# Swapping residues in a nanobody against an EfeO-type cupredoxin-like protein

The target was an EfeO-type cupredoxin-like domain-containing protein from Pseudomonadota.

Target sequence: MRWLLAAVLLAWSAAAAADMPTFTLTFKPDGTFEPARLEVPAGRFKIELINESNEPVEFESLPLRKEKVLGPGVKSFVVITISRPGEYPFFDDFHQQVRGTLVVKPE

Starting nanobody, numbered sequentially along the chain: QLQLVESGGGLVQAGGSLRLSCTASGSMYGPGWFRQGPGKEREFVAVIGSSGRSTYYVDSVKGRFTISRDNAKNTLYLQMNSLKSEDTAVYYCAASASRYDRYRYWGKGTRVTVSS

This is the structural model for those sequences.
């Protein structure tokens, strides 16, 4: 009886601490995103942003109303909450040809 | 095919202020300010995102310089406060002409001289 209660509490704590899903998006020195298509679940998630280039870059998504400027060689992040599945474009506003897609899956 | 014209440079005493303007012949994409001091390589100063909310500054100007933009006038600004002698440079505006243009167009620059 006492071990079953402890197991339930640990499972709850582990689920709560299993945290916000986290993904990585890299601005490469050659002016590309890695990955160019980023699959994420609907809900709340974090994207870690890594600028591997020697220039300022920007993560920008017009439909998500998100923008984040990064200096050369800087790491940062954005947190996104989105309930509607779909494909949401993003791009580097300082290198306009550099584009990618956030693919938001149901659930 | 974007033309950029900087203005507002001049001679100013240390501790003083200047406001630079960059007027563009059309919409600016990824606009920023750069500078080249005597005998130095051109360096990044500041950039601003399309909404005007997201900015980034080189550490040496943080808290002293403010970048802003007026999209209706196709104009980029740099407010420079608490100027130091090391801010002496030719200041350049740069931007792309469209969302697909990798080429960055540059103005001819405006000279800022900070005397002690």
């Amino acid at each position: 009886m006492r071990w079953l209660l402890a197991a339930v509490l640990l499972a709850w704590s582990a689920a709560a601490a299993a945290d916000m899903p986290t993904f990585t998006l890299t601005f490469k020195p050659d002016g590309t995103f890695e990955p160019a298509r980023l699959e994420v679940p609907a809900g709340r998630f974090k994207i870690e942003l890594i600028n591997e280039s020697n220039e300022p870059v920007e993560f920008e998504s017009l439909p998500l109303r998100k923008e984040k400027v990064l200096g050369p060689g800087v790491k940062s992040f954005v947190v996104i909450t989105i309930s509607r599945p779909g494909e949401y474009p993003f791009f580097d506003d300082f290198h306009q040809q550099v584009r990618g897609t956030l693919v938001v899956k149901p659930e | 095919q974007l033309q950029l014209v900087e203005s507002g440079g001049g001679l100013v005493q240390a501790g003083g202020s200047l406001r630079l303007s960059c007027t563009a012949s059309g919409s600016m994409y990824g606009p920023g300010w750069f500078r080249q001091g005597p005998g130095k390589e051109r360096e990044f100063v500041a950039v601003i995102g399309s909404s005007g909310r997201s900015t980034y500054y080189v550490d040496s100007v943080k808290g002293r310089f403010t970048i802003s933009r007026d999209n209706a006038k196709n104009t980029l600004y740099l407010q420079m406060n608490s100027l130091k002698s090391e801010d002496t440079a030719v200041y350049y505006c740069a931007a792309s002409a469209s969302r697909y243009d990798r080429y960055r167009y540059w103005g001819k620059g405006t000279r800022v001289t900070v005397s002690s």

Every structure and every rise, fall or tie in binding was computed, not measured.

## Mutant 1: P31->A

In the starting nanobody, the first reference, P31 had no consistent contact with the target. With alanine there, computed binding went down. The mutant could not be placed reliably on the target. Proline's rigid ring may have shaped the surrounding loop.

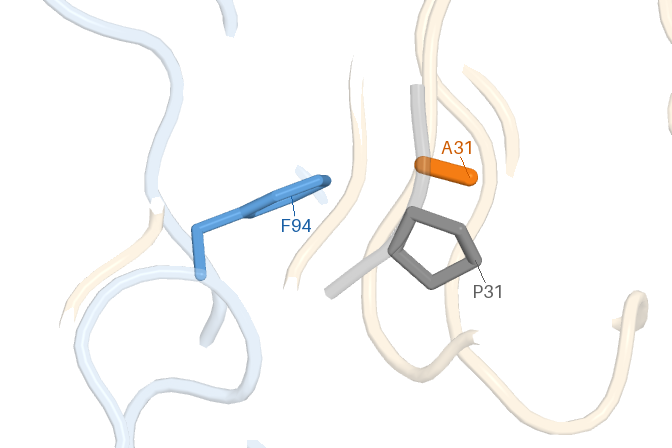
P31->A near target F94, with the old side chain gray, the new one orange and the target's residues blue. In every panel, a dashed line is a polar contact in that particular model; some don't hold up in repeat predictions, and the text doesn't count them.

## Mutant 2: S54->Y

Binder S54 lay against target E67 and V69 and hydrogen-bonded to the V69 backbone. Swapping it for tyrosine sent computed binding down. No dependable pose emerged, perhaps because a bulky ring could not fit where serine's short side chain had.

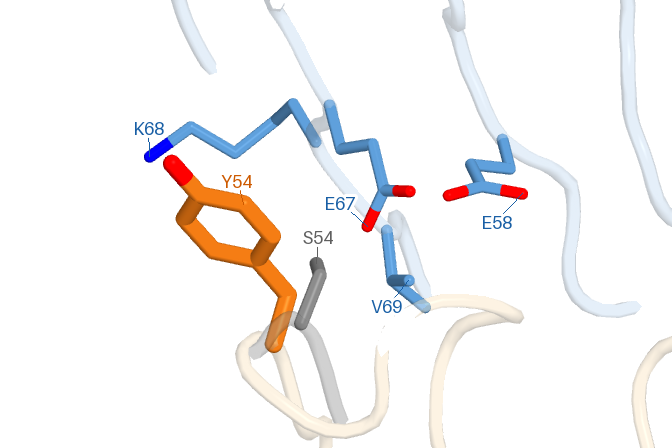
S54->Y beside target E58, E67, K68 and V69.

## Mutant 3: G30->R

Arginine replaced binder G30, which shared a backbone-to-backbone hydrogen bond with target D93. Computed binding fell, and the binding mode became uncertain. Although a positive charge might suit an aspartate, arginine was probably too large where the chains ran so close.

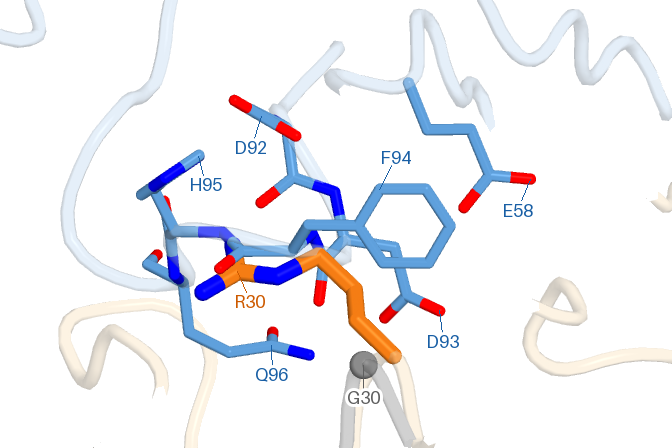
G30->R laid onto the reference pose, near target E58 and D92 through Q96.

## Mutant 4: V47->Y

Binder V47 nestled against target P56 and F94. When it became tyrosine, computed binding went down. The prediction gave no trustworthy pose, suggesting that this nonpolar patch suited compact valine better than a long ring with a polar tip.

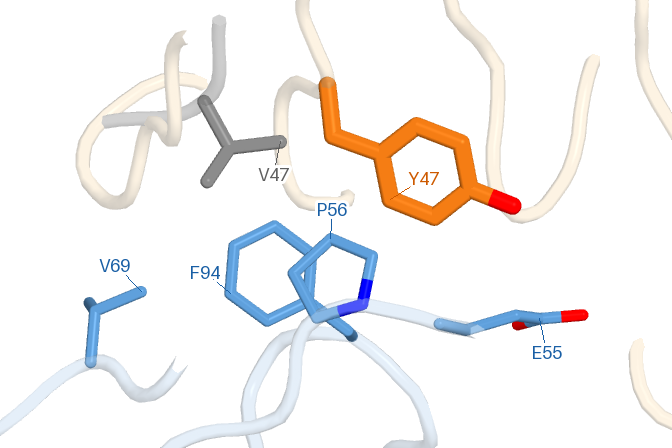
V47->Y among target E55, P56, V69 and F94.

## Mutant 5: G49->P

Binder G49 only grazed target E58, E67, V69, D93 and F94. Proline in its place lowered computed binding and left the nanobody's placement in doubt. It adds bulk and restricts the backbone, either of which could have disturbed this spot.

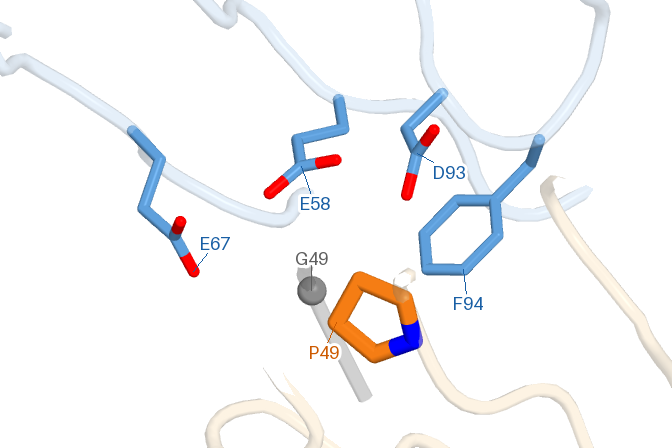
G49->P near target E58, E67, D93 and F94.

## Mutant 6: G30->T

This swap put threonine at binder G30, the backbone partner of target D93. Computed binding stayed about level, and the reference was kept.

The pose shifted, with T30 touching target F94 and hydrogen-bonding to its backbone. Binder Y29 and S50 gained contacts with target Q96, while binder S51 traded its hydrogen bond to E67 for one to D93. Binder S54 lost its E67 contact and V69 backbone bond. Threonine, smaller than arginine, seemed to be accommodated through offsetting gains and losses.

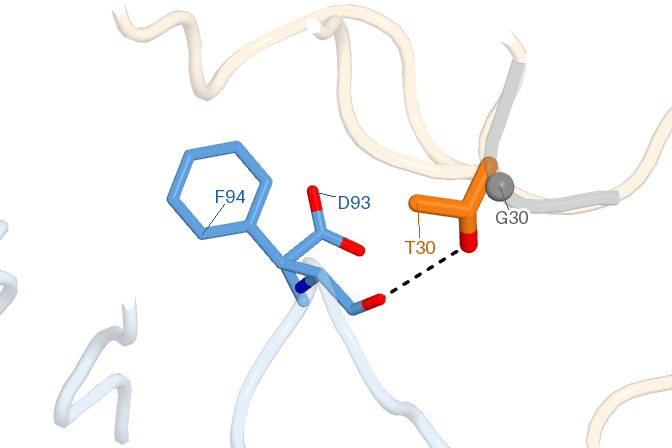
G30->T near target D93 and F94, with the old binder laid onto the new pose.

## Mutant 7: R99->N

Binder R99, which rested against target Q96, became asparagine. Computed binding hardly moved, and the swap was not kept.

N99 still touched Q96 and hydrogen-bonded to it through both backbone and side chain. Binder S50 gained a backbone bond to target E67, while binder Y56 lost contact with V69. The new bonds may have done little more than replace bonds to water.

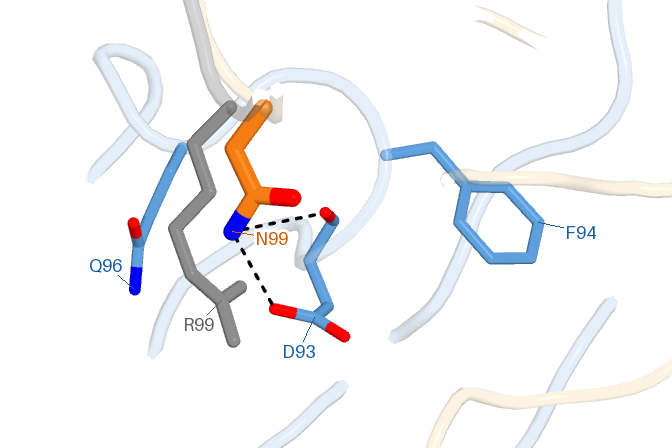
R99->N near target D93, F94 and Q96, with the old binder laid onto the new pose.

## Mutant 8: G49->Y

Tyrosine replaced binder G49, at the fringe of target E58, E67, V69, D93 and F94. Computed binding dropped, with no convincing pose. Together with the proline result, this suggested little room for a side chain.

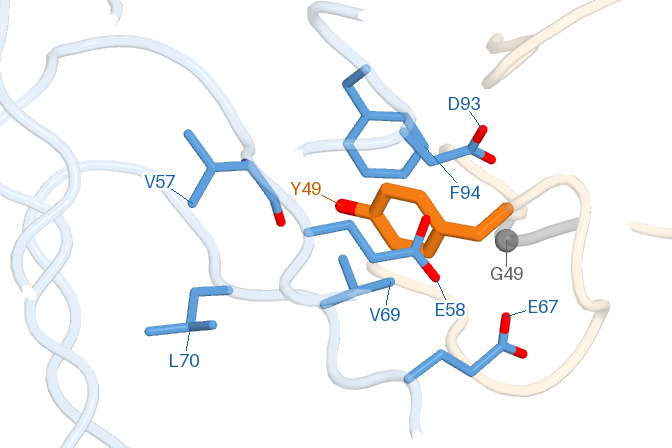
G49->Y laid onto the reference pose, near target residues including E58, E67, V69 and F94.

## Mutant 9: Y56->L

Binder Y56 leaned on target V69 and G71. Changing it to leucine brought computed binding down and made the pose unreliable. A flat ring probably covered the exposed backbone around the target's glycine better than a branched side chain could.

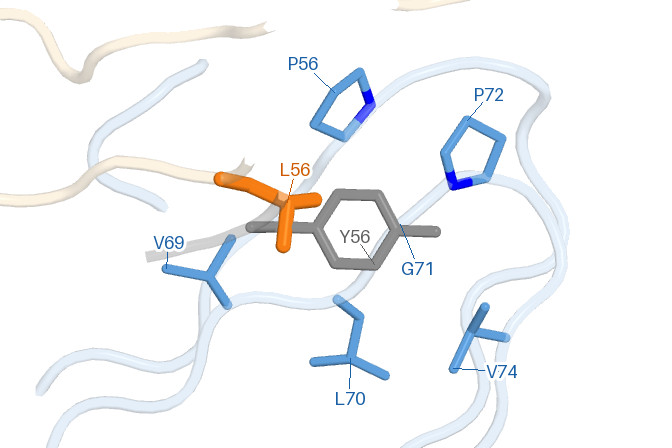
Y56->L beside target P56, V69 through P72, and V74.

## Mutant 10: Y29->G

Binder Y29, in contact with target Q96, was cut back to glycine. Computed binding went up, and this mutant became the reference.

G29 only brushed target D93 and Q96. However, the backbone of binder G30 gained another hydrogen bond to D93, and binder S50 bonded to target E67 through backbone and side chain. Binder Y56 lost its V69 contact. Removing the ring, or adding flexibility, may have let the loops settle against these acidic residues.

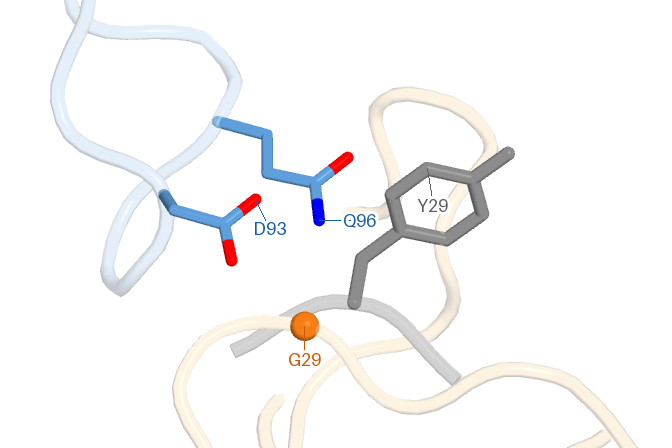
Y29->G near target D93 and Q96.

## Mutant 11: Y103->R

Arginine replaced binder Y103, which had no lasting contact with the target. Computed binding rose sharply, so the reference now carried both Y29->G and Y103->R.

R103 had no lasting contact either. Nearby, binder R99 gained packing against target Q96, while binder Y100 lost its backbone bond to Q96 and its contact with the target's R99. The effect may have been indirect, but these contacts did not explain its size.

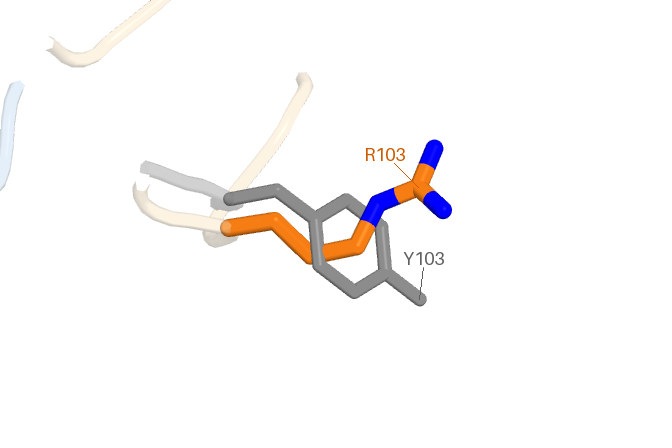
Y103->R, with no target residue close enough to be drawn.

## Mutant 12: R102->G

Binder R102 lay against target Q97. On the swap to glycine, computed binding went down steeply. G102 scarcely reached Q97, so arginine's long side chain had probably supplied useful packing, though its charge could also have mattered.

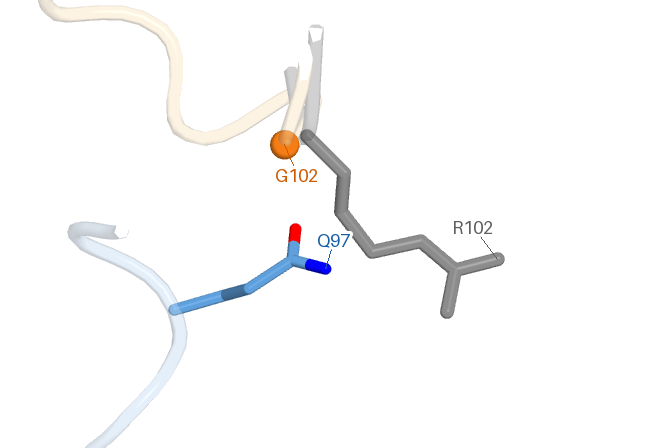
R102->G beside target Q97.

## Mutant 13: G49->Y on the updated reference

Binder G49, now in glancing contact with target E58, E67 and V69, was again swapped for tyrosine. Computed binding fell far below the reference, and no reliable pose was found. The swaps carried forward had apparently opened no room for a ring.

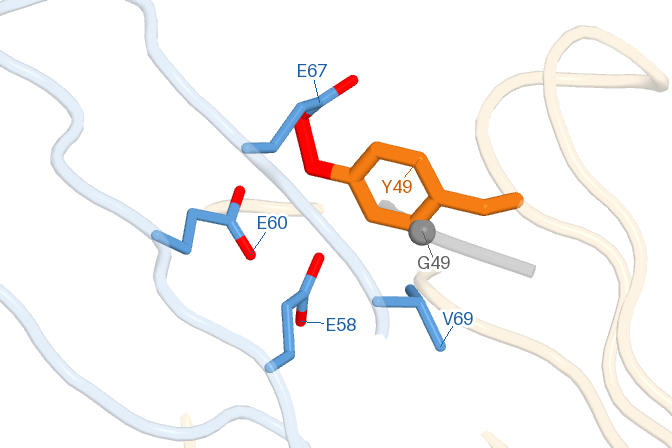
G49->Y among target E58, E60, E67 and V69.

## Mutant 14: S98->Q

Binder S98 made only faint contact with target Q96. Glutamine there drove computed binding down by a large margin.

Q98 merely skimmed target D93 and Q96. Binder Y100 regained its contacts with target Q96 and R99, and binder R99 lost its packing on Q96. This reversed the changes seen with Y103->R, hinting that the loop's arrangement mattered.

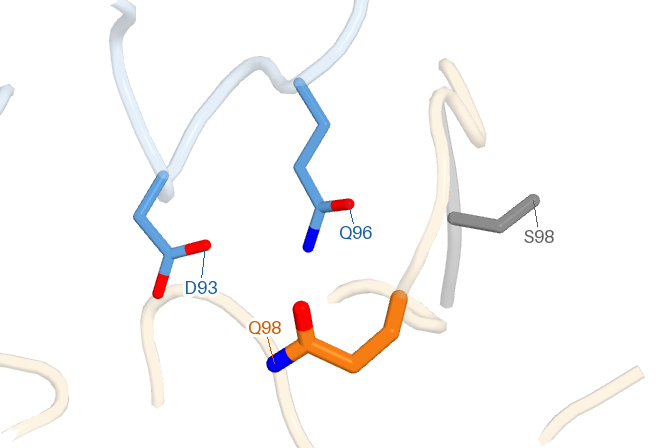
S98->Q near target D93 and Q96.

## Mutant 15: R99->Q

Binder R99 touched target Q96 and the target's own R99, bringing like charges close together. With glutamine instead, computed binding was essentially unchanged, and the reference stood.

Q99 kept both contacts, hydrogen-bonded to target R99 and made a backbone bond to Q96. Removing the apparent repulsion brought no clear benefit. As with asparagine, preserving contact with Q96 may have been enough.

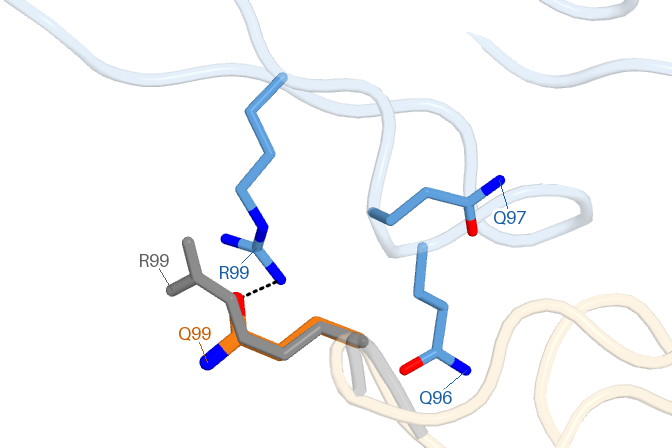
Binder R99->Q beside target Q96, Q97 and R99.

## Mutant 16: I48->R

Binder I48, just within reach of target V69, became arginine. Computed binding went down.

R48 only grazed target V69 and F94, while binder R104 gained contacts with target F94 and H95. Those changes did not account for the decline. A charge at this normally inward-facing position may have disturbed the nanobody's core.

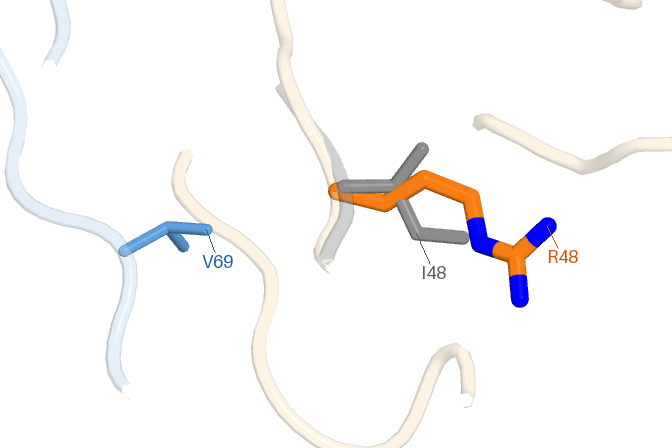
I48->R near target V69.

## Mutant 17: R53->G

Binder R53 had marginal contact with target E67. Trimming it to glycine left computed binding about the same, and the swap was not carried forward. G53 was similarly peripheral, suggesting that arginine had gained little from the nearby negative charge.

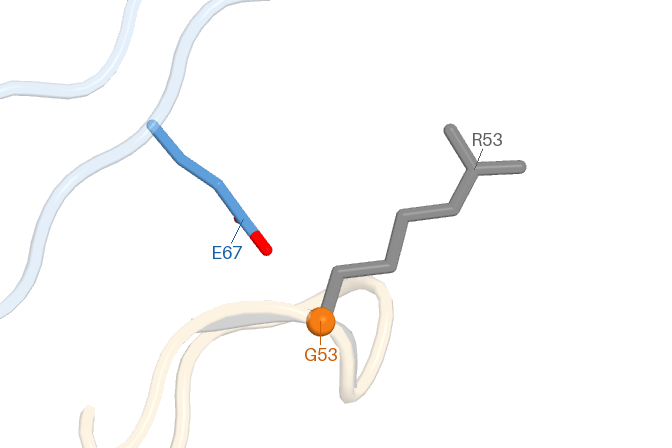
R53->G near target E67.

## The resulting design

The best design combined Y29->G and Y103->R. Its computed binding was far above the starting nanobody's, and its interface was predicted with confidence.

Final sequence: QLQLVESGGGLVQAGGSLRLSCTASGSMGGPGWFRQGPGKEREFVAVIGSSGRSTYYVDSVKGRFTISRDNAKNTLYLQMNSLKSEDTAVYYCAASASRYDRRRYWGKGTRVTVSS

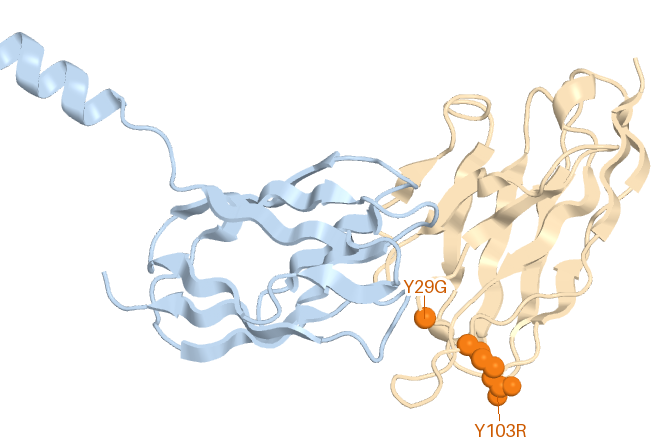
The final complex, with the target pale blue, the binder pale orange and the changes Y29->G and Y103->R as orange spheres.

## What this target wants from a binder

The predictions favored small polar residues facing the target's acidic strands. Binder S50 hydrogen-bonded to E60 and E67, S51 to E67, and S54 to the V69 backbone. In the target's adjoining loop, D93 bonded to the backbone of binder G30, and the F94 backbone to binder S96.

Nonpolar and aromatic side chains supplied the packing. Binder F34, F44 and V47 gathered around target P56, with compact V47 also reaching V69 and F94, while the ring of binder Y56 covered target G71 and V74.

Near target Q96 and Q97, the predictions favored glycine over tyrosine at binder position 29, serine over glutamine at 98, and arginine at 102 and 103, although 103 made no consistent contact itself. Binder position 99 tolerated arginine, asparagine or glutamine.

The swaps to avoid, by these estimates, were tyrosine at binder positions 47, 49 or 54, proline at 49, arginine at 30 or 48, and the loss of P31, the Y56 ring or the R102 side chain. Extra hydrogen bonds alone did not reliably raise computed binding.